# Antibody variants against small, acid-soluble spore protein I

The starting design is an antibody Fv that sits across helices and loops of small, acid-soluble spore protein I, with the heavy chain providing most of the contact. All structures and binding outcomes here are computer predictions, not measurements.

Target: MPITMDLRQAIVHKVHGKSEADLTDMIIGSVDGPEAALPGLGVILEIAWKHMSPNQQQDFVHLAHEQIDKIKPVPLT

Starting design: VH: QVQLVQSGAEVKKPGASVKVSCKAFGYTFTDYYIHWVRQAPGQGLEWVGWIIARNGYTKYAQKFQGRVTMTRDTSISTAYMELSRLRSDDTAVYYCARSRPGFIDQPLDVWGQGTMVTVSS VL: DIQMTQSPSSVSASVGDRVTIACRASQDISDSLNWYQQRPGKAPQLLIYAASSLQSGVPSRFSGSGSGTDFTLTINSLQPEDFATYYCQQDYSTPWTFGGGTKLEIK

Here is the predicted structure of the unmutated complex.
């Protein structure tokens, strides 16, 4: 694979052909991880989101909305 | 300097357990996986498993399931591997090594010096 | 489990020679292949990751190539410090597995 692929395609390359168990491991390792792990979580969410039903999308947003305000923002300095 | 420093050599009898430690220096311990890899005398490398330092999630090679437990203490940046019901063919040097998490390349970029575990009657 | 097969198991060469070491995976692993050097009595050290990417601090005489199932490590113009054992390893799917190793000896 060419090393000049865009970031979305680089992540697709790393996840293509992975089992659900391997994907689960990659997600678990990325949650609360270093900043460099965030694009991968984003791409996985994009892929899944586009194939969720409206109810699944609504449930996802509802859960996120319930939890977001419990996280205290750290001042930007 | 980024480094992993392991506990000293162990001599054990068959049926005993051993617990090897791996202390991280010079980097953010919770940003990485810690893997354990062993090497029997004169033999190749065999992956035992990994632990995610941040959350303690583990994965073990099937041959070690039920005999290995990996843990960590984030307050002292230290990972542990405990192997129980030791047999003579568990005699090996046990290495810890780190890898990055996520959807990126995950080579074992830093290794500990190794801990010799000898199992003899 | 993904089996990694290295060849040759050993090779004799002289300082200044070019050496190639092969590694074959039992299934397609894309570019998820790493190479390590192990000097006698020492821990392994990372040389190459993602099949062809050179780890920081590794001399440019080392190179890696391949994708899918067939991979090669090449050492150009061997130096005395290159006499060691070399391992390939896949990080495509757990359990992570290593090749059997290739011992590079001085002729």
């Amino acid at each position: 694979m060419p090393i000049t692929m865009d970031l979305r395609q680089a992540i697709v390359h790393k996840v293509h052909g992975k089992s659900e168990a391997d994907l689960t491991d990659m997600i678990i390792g990325s949650v609360d991880g270093p900043e460099a792990a965030l694009p991968g979580l984003g791409v996985i969410l994009e892929i899944a989101w586009k194939h969720m039903s409206p109810n699944q999308q609504q449930d996802f947003v509802h859960l996120a909305h319930e939890q977001i305000d419990k996280i205290k923002p750290v001042p930007l300095t | 300097q980024v480094q992993l420093v392991q506990s000293g050599a162990e001599v054990k009898k068959p049926g005993a357990s051993v617990k090897v430690s791996c202390k991280a220096f010079g980097y953010t311990f919770t940003d990485y996986y810690i893997h354990w890899v062993r090497q029997a005398p004169g033999q190749g490398l065999e992956w035992v498993g990994w632990i995610i330092a941040r959350n303690g999630y583990t994965k073990y090679a099937q041959k070690f399931q039920g005999r290995v437990t990996m843990t960590r203490d984030t307050s002292i940046s230290t990972a542990y591997m405990e192997l129980s019901r030791l047999r003579s063919d568990d005699t090996a040097v046990y290495y810890c090594a780190r890898s990055r998490p996520g959807f990126i390349d995950q080579p074992l970029d830093v290794w500990g010096q190794g801990t010799m575990v000898t199992v003899s009657s | 489990d993904i089996q990694m097969t290295q060849s040759p198991s050993s090779v004799s060469a002289s300082v200044g020679d070019r050496v190639t070491i092969a590694c074959r995976a039992s299934q397609d692993i894309s570019d998820s292949l790493n190479w390590y050097q192990q000097r006698p009595g020492k821990a392994p050290q990372l040389l190459i990751y993602a099949a062809s990417s050179l780890q920081s601090g590794v001399p440019s005489r080392f190179s890696g190539s391949g994708s899918g199932t067939d991979f090669t490590l090449t050492i150009n113009s061997l130096q005395p410090e290159d006499f060691a054992t070399y391992y390939c390893q896949q990080d495509y799917s757990t359990p992570w597995t290593f090749g059997g190793g290739t011992k590079l000896e001085i002729k």

Numbering is sequential along each chain. Heavy-chain Phe103 lies in a hydrophobic target patch that includes Val15, Met26 and Ile44. CDR-H2 follows the target from Asp25 to Asp32, while CDR-L3 meets target Lys18 and Asp22.

## CDR-L3 and CDR-H2

Design 1 has four light-chain mutations: alanine in place of Ser30, histidine in place of Tyr92, and glycine in place of both Asp91 and Ser93. Ser30 and Asp91 graze the target, whereas Tyr92 and Ser93 hydrogen-bond near target Lys18 and to Asp22, respectively. Computed binding hardly moves, so the start remains the current lead. Light-chain Thr94 takes over the Asp22 bond, perhaps compensating.

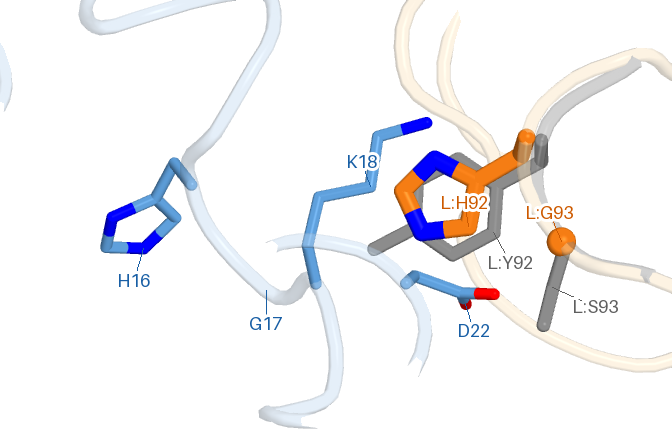
Histidine and glycine (orange) replace light-chain Tyr92 and Ser93 (gray) near target Lys18 and Asp22 (blue). The close-ups each come from a single predicted structure, whose polar contacts are dashed; the description keeps to bonds found in a majority of the models.

Design 2 puts phenylalanine in place of heavy-chain Tyr57, which hydrogen-bonds to target Asp25 and rests against Ile28. The predicted effect is neutral, and tyrosine stays. The ring still meets Ile28, suggesting that the hydroxyl contributes little.

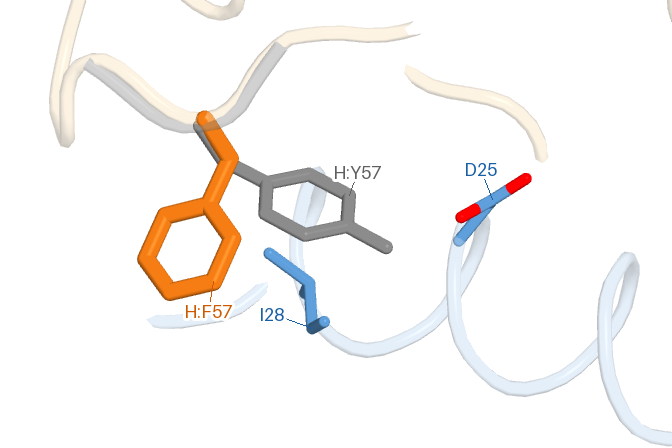
Phenylalanine replaces heavy-chain Tyr57 beside target Asp25 and Ile28.

Design 3 has glutamate in place of heavy-chain Arg54, which hydrogen-bonds to the backbone of target Asp32. Computed binding goes down. No reliable placement emerges, but repulsion from Asp32 is plausible.

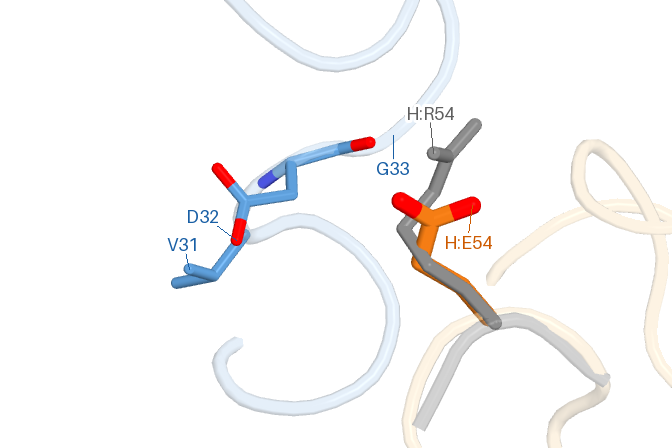
Glutamate replaces heavy-chain Arg54 near target Asp32, overlaid on the earlier pose.

Design 4 puts aspartate, phenylalanine and leucine in place of heavy-chain Asn55, Tyr57 and Phe103, and tyrosine in place of light-chain Asp31. The first two originals contact target Ile28, Phe103 fills the hydrophobic patch, and Asp31 brushes target Lys14. The predicted loss is large. The binding geometry is uncertain, and this design alone cannot assign the blame.

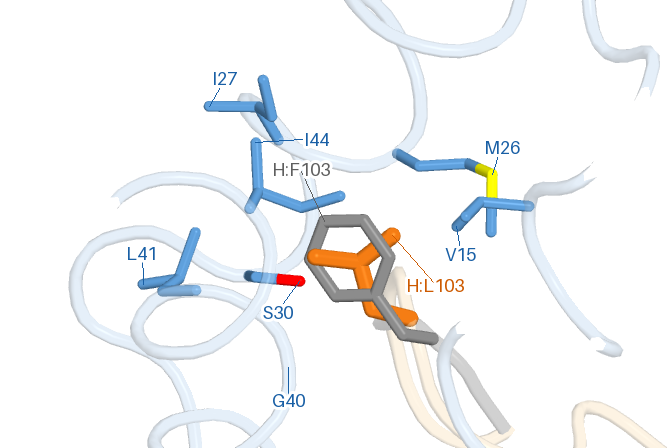
Leucine replaces heavy-chain Phe103 near target Val15, Met26 and Ile44.

Design 5 has glutamine and arginine in place of heavy-chain Arg54 and Tyr57, which bond to target Asp32 and Asp25. It also has asparagine and arginine in place of the marginal light-chain contacts Asp91 and Thr94. The set is computed to be strongly unfavorable, with no dependable structure to explain why.

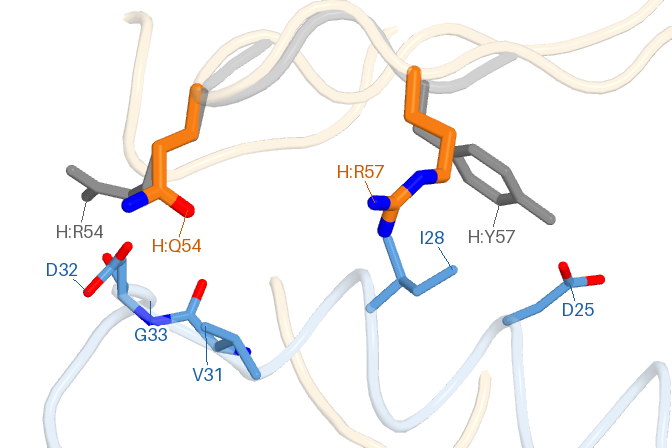
Glutamine and arginine replace heavy-chain Arg54 and Tyr57 near target Asp32 and Asp25, overlaid on the earlier pose.

Design 6 puts phenylalanine in place of heavy-chain Arg54, the partner of target Asp32. Computed binding goes up, and this becomes the current lead. The ring lies along the target from Gly29 to Pro34, and heavy-chain Asn55 gains a bond to the backbone of target Val31. Glycines leave backbone exposed, so a closer fit to this stretch may explain the gain.

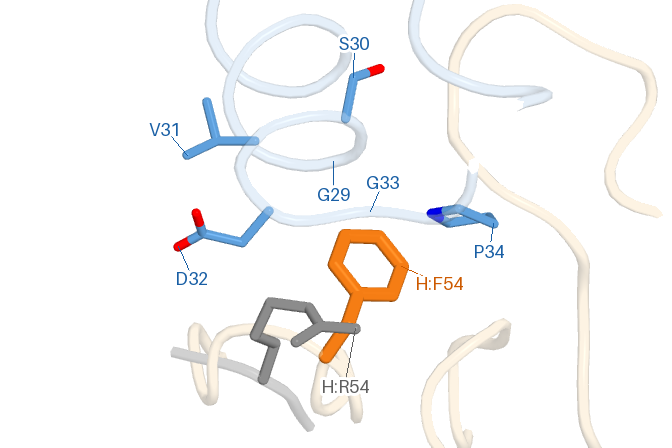
Phenylalanine replaces heavy-chain Arg54 along target Gly29 to Pro34.

## CDR-H3 and its neighboring loops

Design 7 has leucine in place of heavy-chain Ile104, which only grazes target Lys14. The predicted effect is positive, and the mutation is carried forward. Leucine itself makes little contact, but heavy-chain Gly102 gains a backbone hydrogen bond with target Gly29, and heavy-chain Phe103 reaches target Ile11 and Leu41. Moving the side-chain branch away from the backbone may let the loop settle.

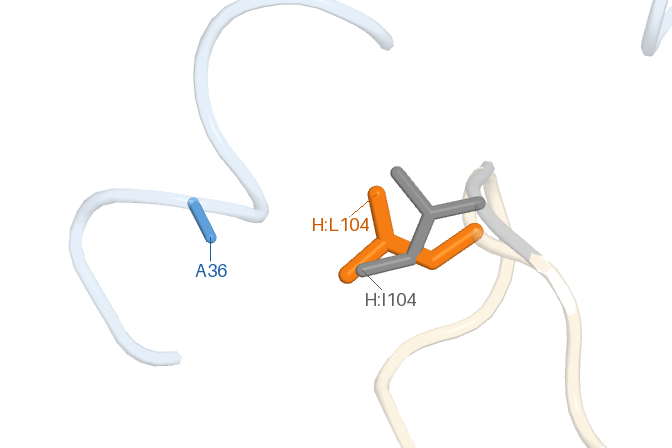
Leucine replaces heavy-chain Ile104 near target Ala36.

Design 8 puts arginine in place of heavy-chain Trp50, now in only faint contact with target Asp25. Computed binding falls sharply. Arginine forms no salt bridge, and heavy-chain Ile52, Asn55 and Pro101 lose contacts. Tryptophan probably supports the surrounding loops.

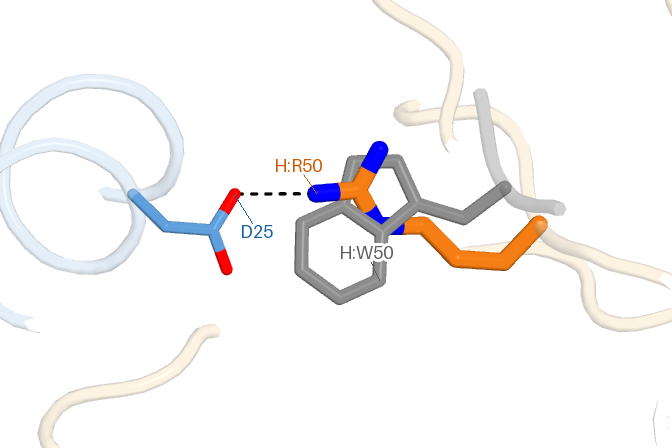
Arginine replaces heavy-chain Trp50 near target Asp25.

Design 9 has alanine in place of both heavy-chain Tyr57 and Gly102, which meet target Ile28 and Gly29. It adds glutamate in place of light-chain Ser32, near target Lys14, and phenylalanine in place of light-chain Tyr92, bonded to target Gly17 and Lys18. A predicted gain brings all four into the current lead. Glu32 forms a salt bridge with target Lys18, and Ala102 nestles against target Met26 and Gly29. Phe92 stays in contact without hydrogen bonds, while Ala57 nearly lets go. Charge pairing and tighter packing may both contribute.

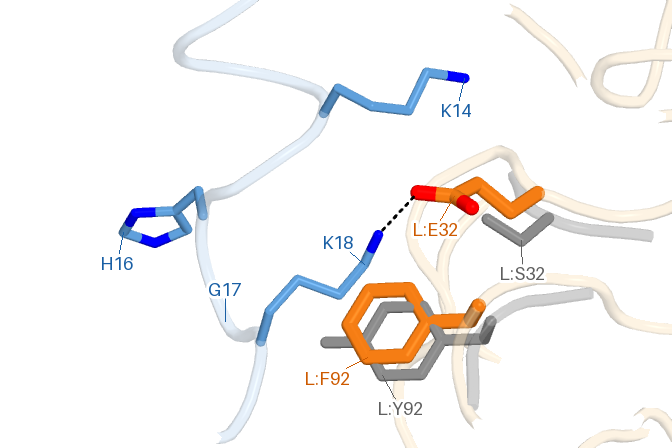
Phenylalanine and glutamate replace light-chain Tyr92 and Ser32 near target Lys14, Gly17 and Lys18.

## The rim and the hydrophobic patch

Design 10 puts lysine in place of heavy-chain Phe54, which covers target Gly29 to Pro34. Computed binding is about level, and phenylalanine stays. Lysine reaches only Gly33 and Pro34, but heavy-chain Ile52 and Asn55 gain contacts. A ring thus seems optional, perhaps because positive charge suits nearby target Asp32.

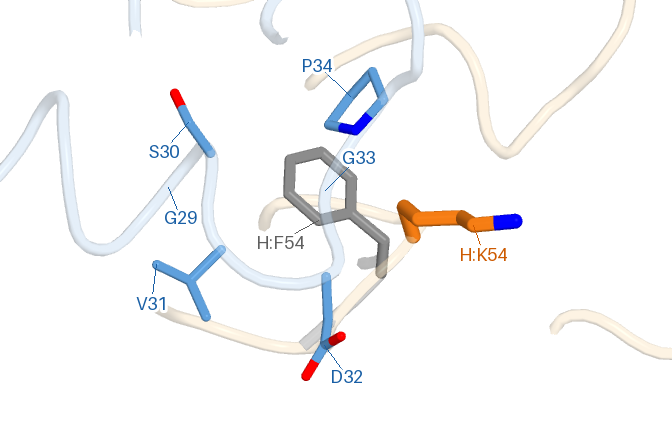
Lysine replaces heavy-chain Phe54 along target Gly29 to Pro34.

Design 11 has leucine in place of light-chain Ser93, which hydrogen-bonds to target Asp22. The predicted effect is strongly negative. Leucine presses against the aspartate, probably shielding its charge from water without offering a bond. The glycine in design 1 added no such bulk.

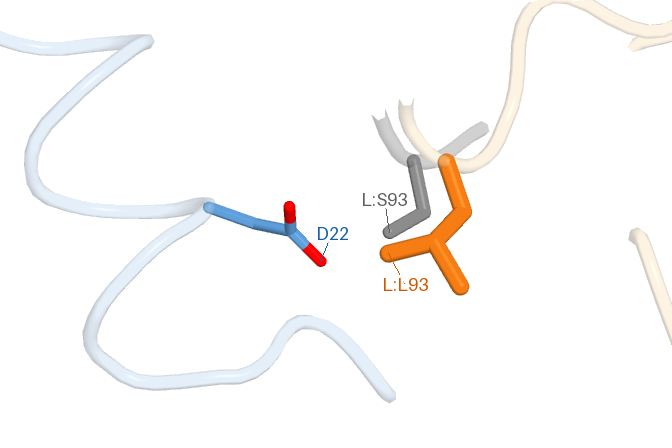
Leucine replaces light-chain Ser93 beside target Asp22.

Design 12 puts leucine alone in place of heavy-chain Phe103, in the hydrophobic patch. A large predicted loss follows. Leucine keeps target Met26, Gly40 and Ile44 but misses Val15 and Ser30, and heavy-chain Ala102 loses its backbone bond. The smaller side chain probably underfills the site, which may also have hurt design 4.

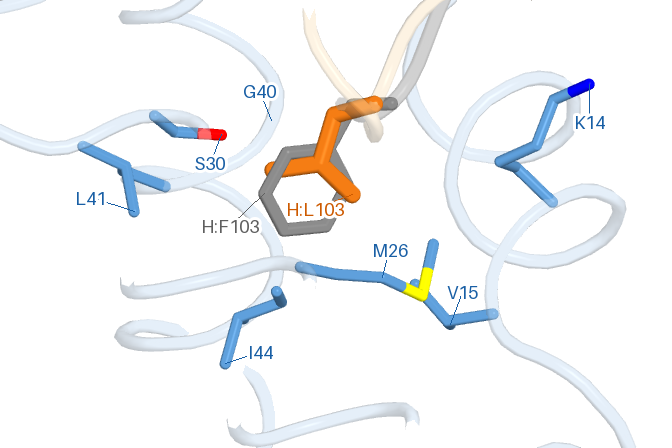
Leucine replaces heavy-chain Phe103 among target Val15, Met26, Ser30 and Ile44.

Design 13 has alanine, histidine and asparagine in place of heavy-chain Tyr33, Phe54 and Asp105, plus serine in place of the peripheral light-chain Thr94. Both original rings touch target Gly29, and Asp105 pairs with target Lys14. Computed binding goes down steeply. His54 makes hydrogen bonds to the target backbone, but Ala33 loses contact and Asn105 reduces the salt bridge to a hydrogen bond. Either loss could matter.

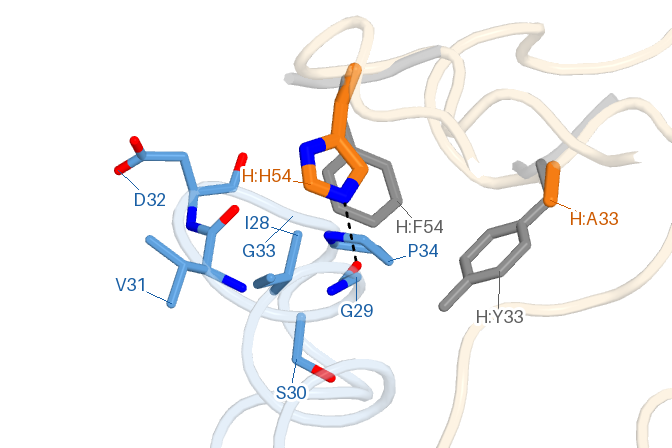
Histidine and alanine replace heavy-chain Phe54 and Tyr33 along target Ile28 to Pro34.

Design 14 puts arginine, valine and tyrosine in place of heavy-chain Asp31, Phe54 and Phe103, and methionine in place of light-chain Phe92. The first two originals touch target Pro34, Phe103 occupies the patch, and Phe92 meets target Gly17 and Lys18. The combination is computed to be unfavorable. Tyr103 bonds to target Ser30, but Val54 covers less surface and Arg31 scarcely reaches Pro34. Poorer packing may be responsible, though no mutation is isolated.

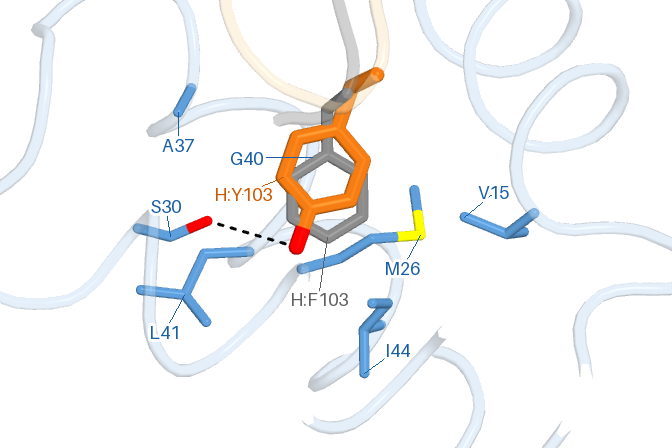
Tyrosine replaces heavy-chain Phe103 among target Met26, Ser30 and Ile44.

Design 15 has phenylalanine, tyrosine and serine in place of heavy-chain Tyr33, Phe54 and Ala102, all touching target Gly29. It also has glycine in place of light-chain Asp31, which lacks a stable contact. The predicted effect is negative. Tyr54 and Ser102 add side-chain hydrogen bonds, but Ser102 lacks the backbone bond to Gly29, one possible cause among several.

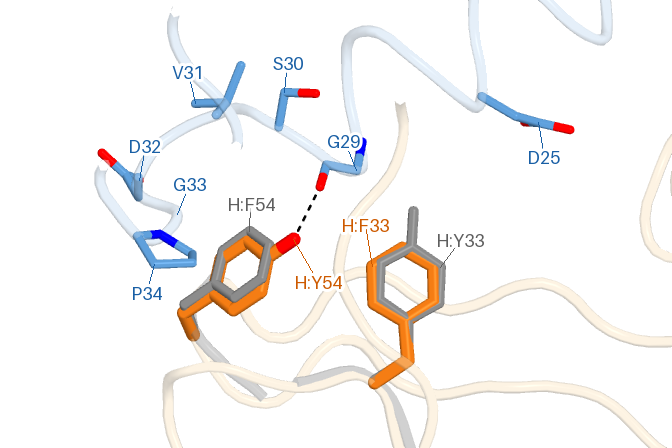
Tyrosine and phenylalanine replace heavy-chain Phe54 and Tyr33 near target Asp25 and Gly29 to Pro34.

## Around target Lys14 and Lys18

Design 16 puts valine in place of light-chain Glu32, the salt-bridge partner of target Lys18. Computed binding drops greatly. Valine finds no lasting contact, and some heavy-chain contacts shift. This suggests that the charge pair matters in the current lead.

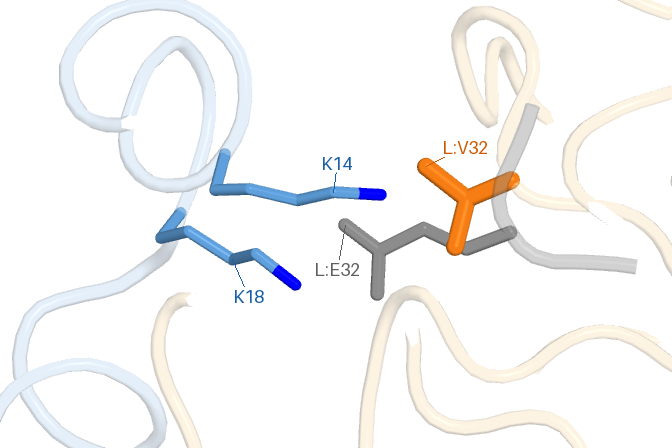
Valine replaces light-chain Glu32 near target Lys14 and Lys18.

Design 17 has glutamine in place of heavy-chain Asp105, which forms a salt bridge with target Lys14. The mutation is computed to be highly unfavorable. Glutamine only brushes the lysine, and heavy-chain Ala102 loses its backbone bond. Light-chain Glu32 picks up Lys14, apparently without replacing the aspartate as an anchor for CDR-H3.

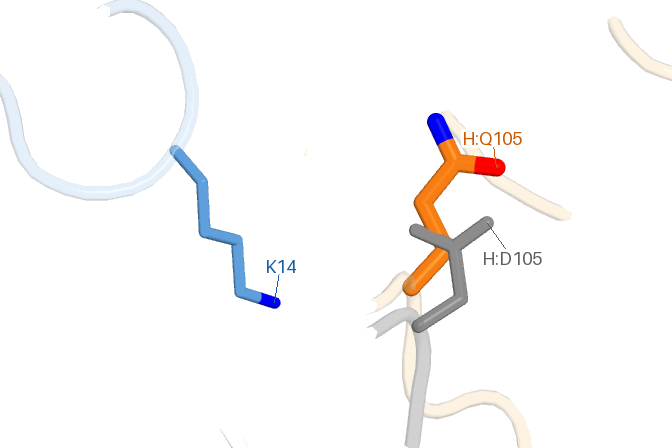
Glutamine replaces heavy-chain Asp105 beside target Lys14.

## The whole interface

Design 9 ranks best overall, with predicted binding far above the start and moderate confidence in its modelled interface. It carries heavy-chain Phe54, Ala57, Ala102 and Leu104, with light-chain Glu32 and Phe92.

Its sequence: VH: QVQLVQSGAEVKKPGASVKVSCKAFGYTFTDYYIHWVRQAPGQGLEWVGWIIAFNGATKYAQKFQGRVTMTRDTSISTAYMELSRLRSDDTAVYYCARSRPAFLDQPLDVWGQGTMVTVSS VL: DIQMTQSPSSVSASVGDRVTIACRASQDISDELNWYQQRPGKAPQLLIYAASSLQSGVPSRFSGSGSGTDFTLTINSLQPEDFATYYCQQDFSTPWTFGGGTKLEIK

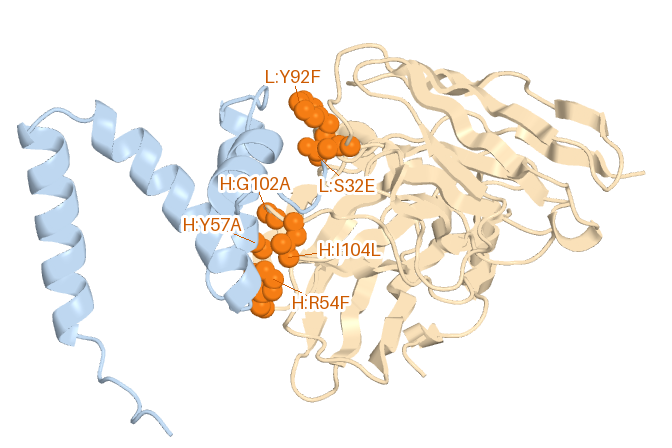
The final complex shows the target in pale blue, the binder in pale orange and side chains changed from the start as orange spheres.

The predictions favor a hydrophobic center flanked by acidic residues. Heavy-chain Phe103 fills the patch around target Met26, while heavy-chain Asp105 and light-chain Glu32 pair with target Lys14 and Lys18. Heavy-chain Trp50 and Leu104 appear to position the loops, with a small residue at heavy-chain 102 bonding to the backbone of target Gly29. Heavy-chain 54 accepts phenylalanine or lysine, and light-chain 93 suits a small residue such as serine.

They disfavor shrinking the central ring, neutralizing either salt bridge, or putting arginine in place of heavy-chain Trp50. Glutamate beside target Asp32 and hydrophobic bulk against target Asp22 also carry predicted losses.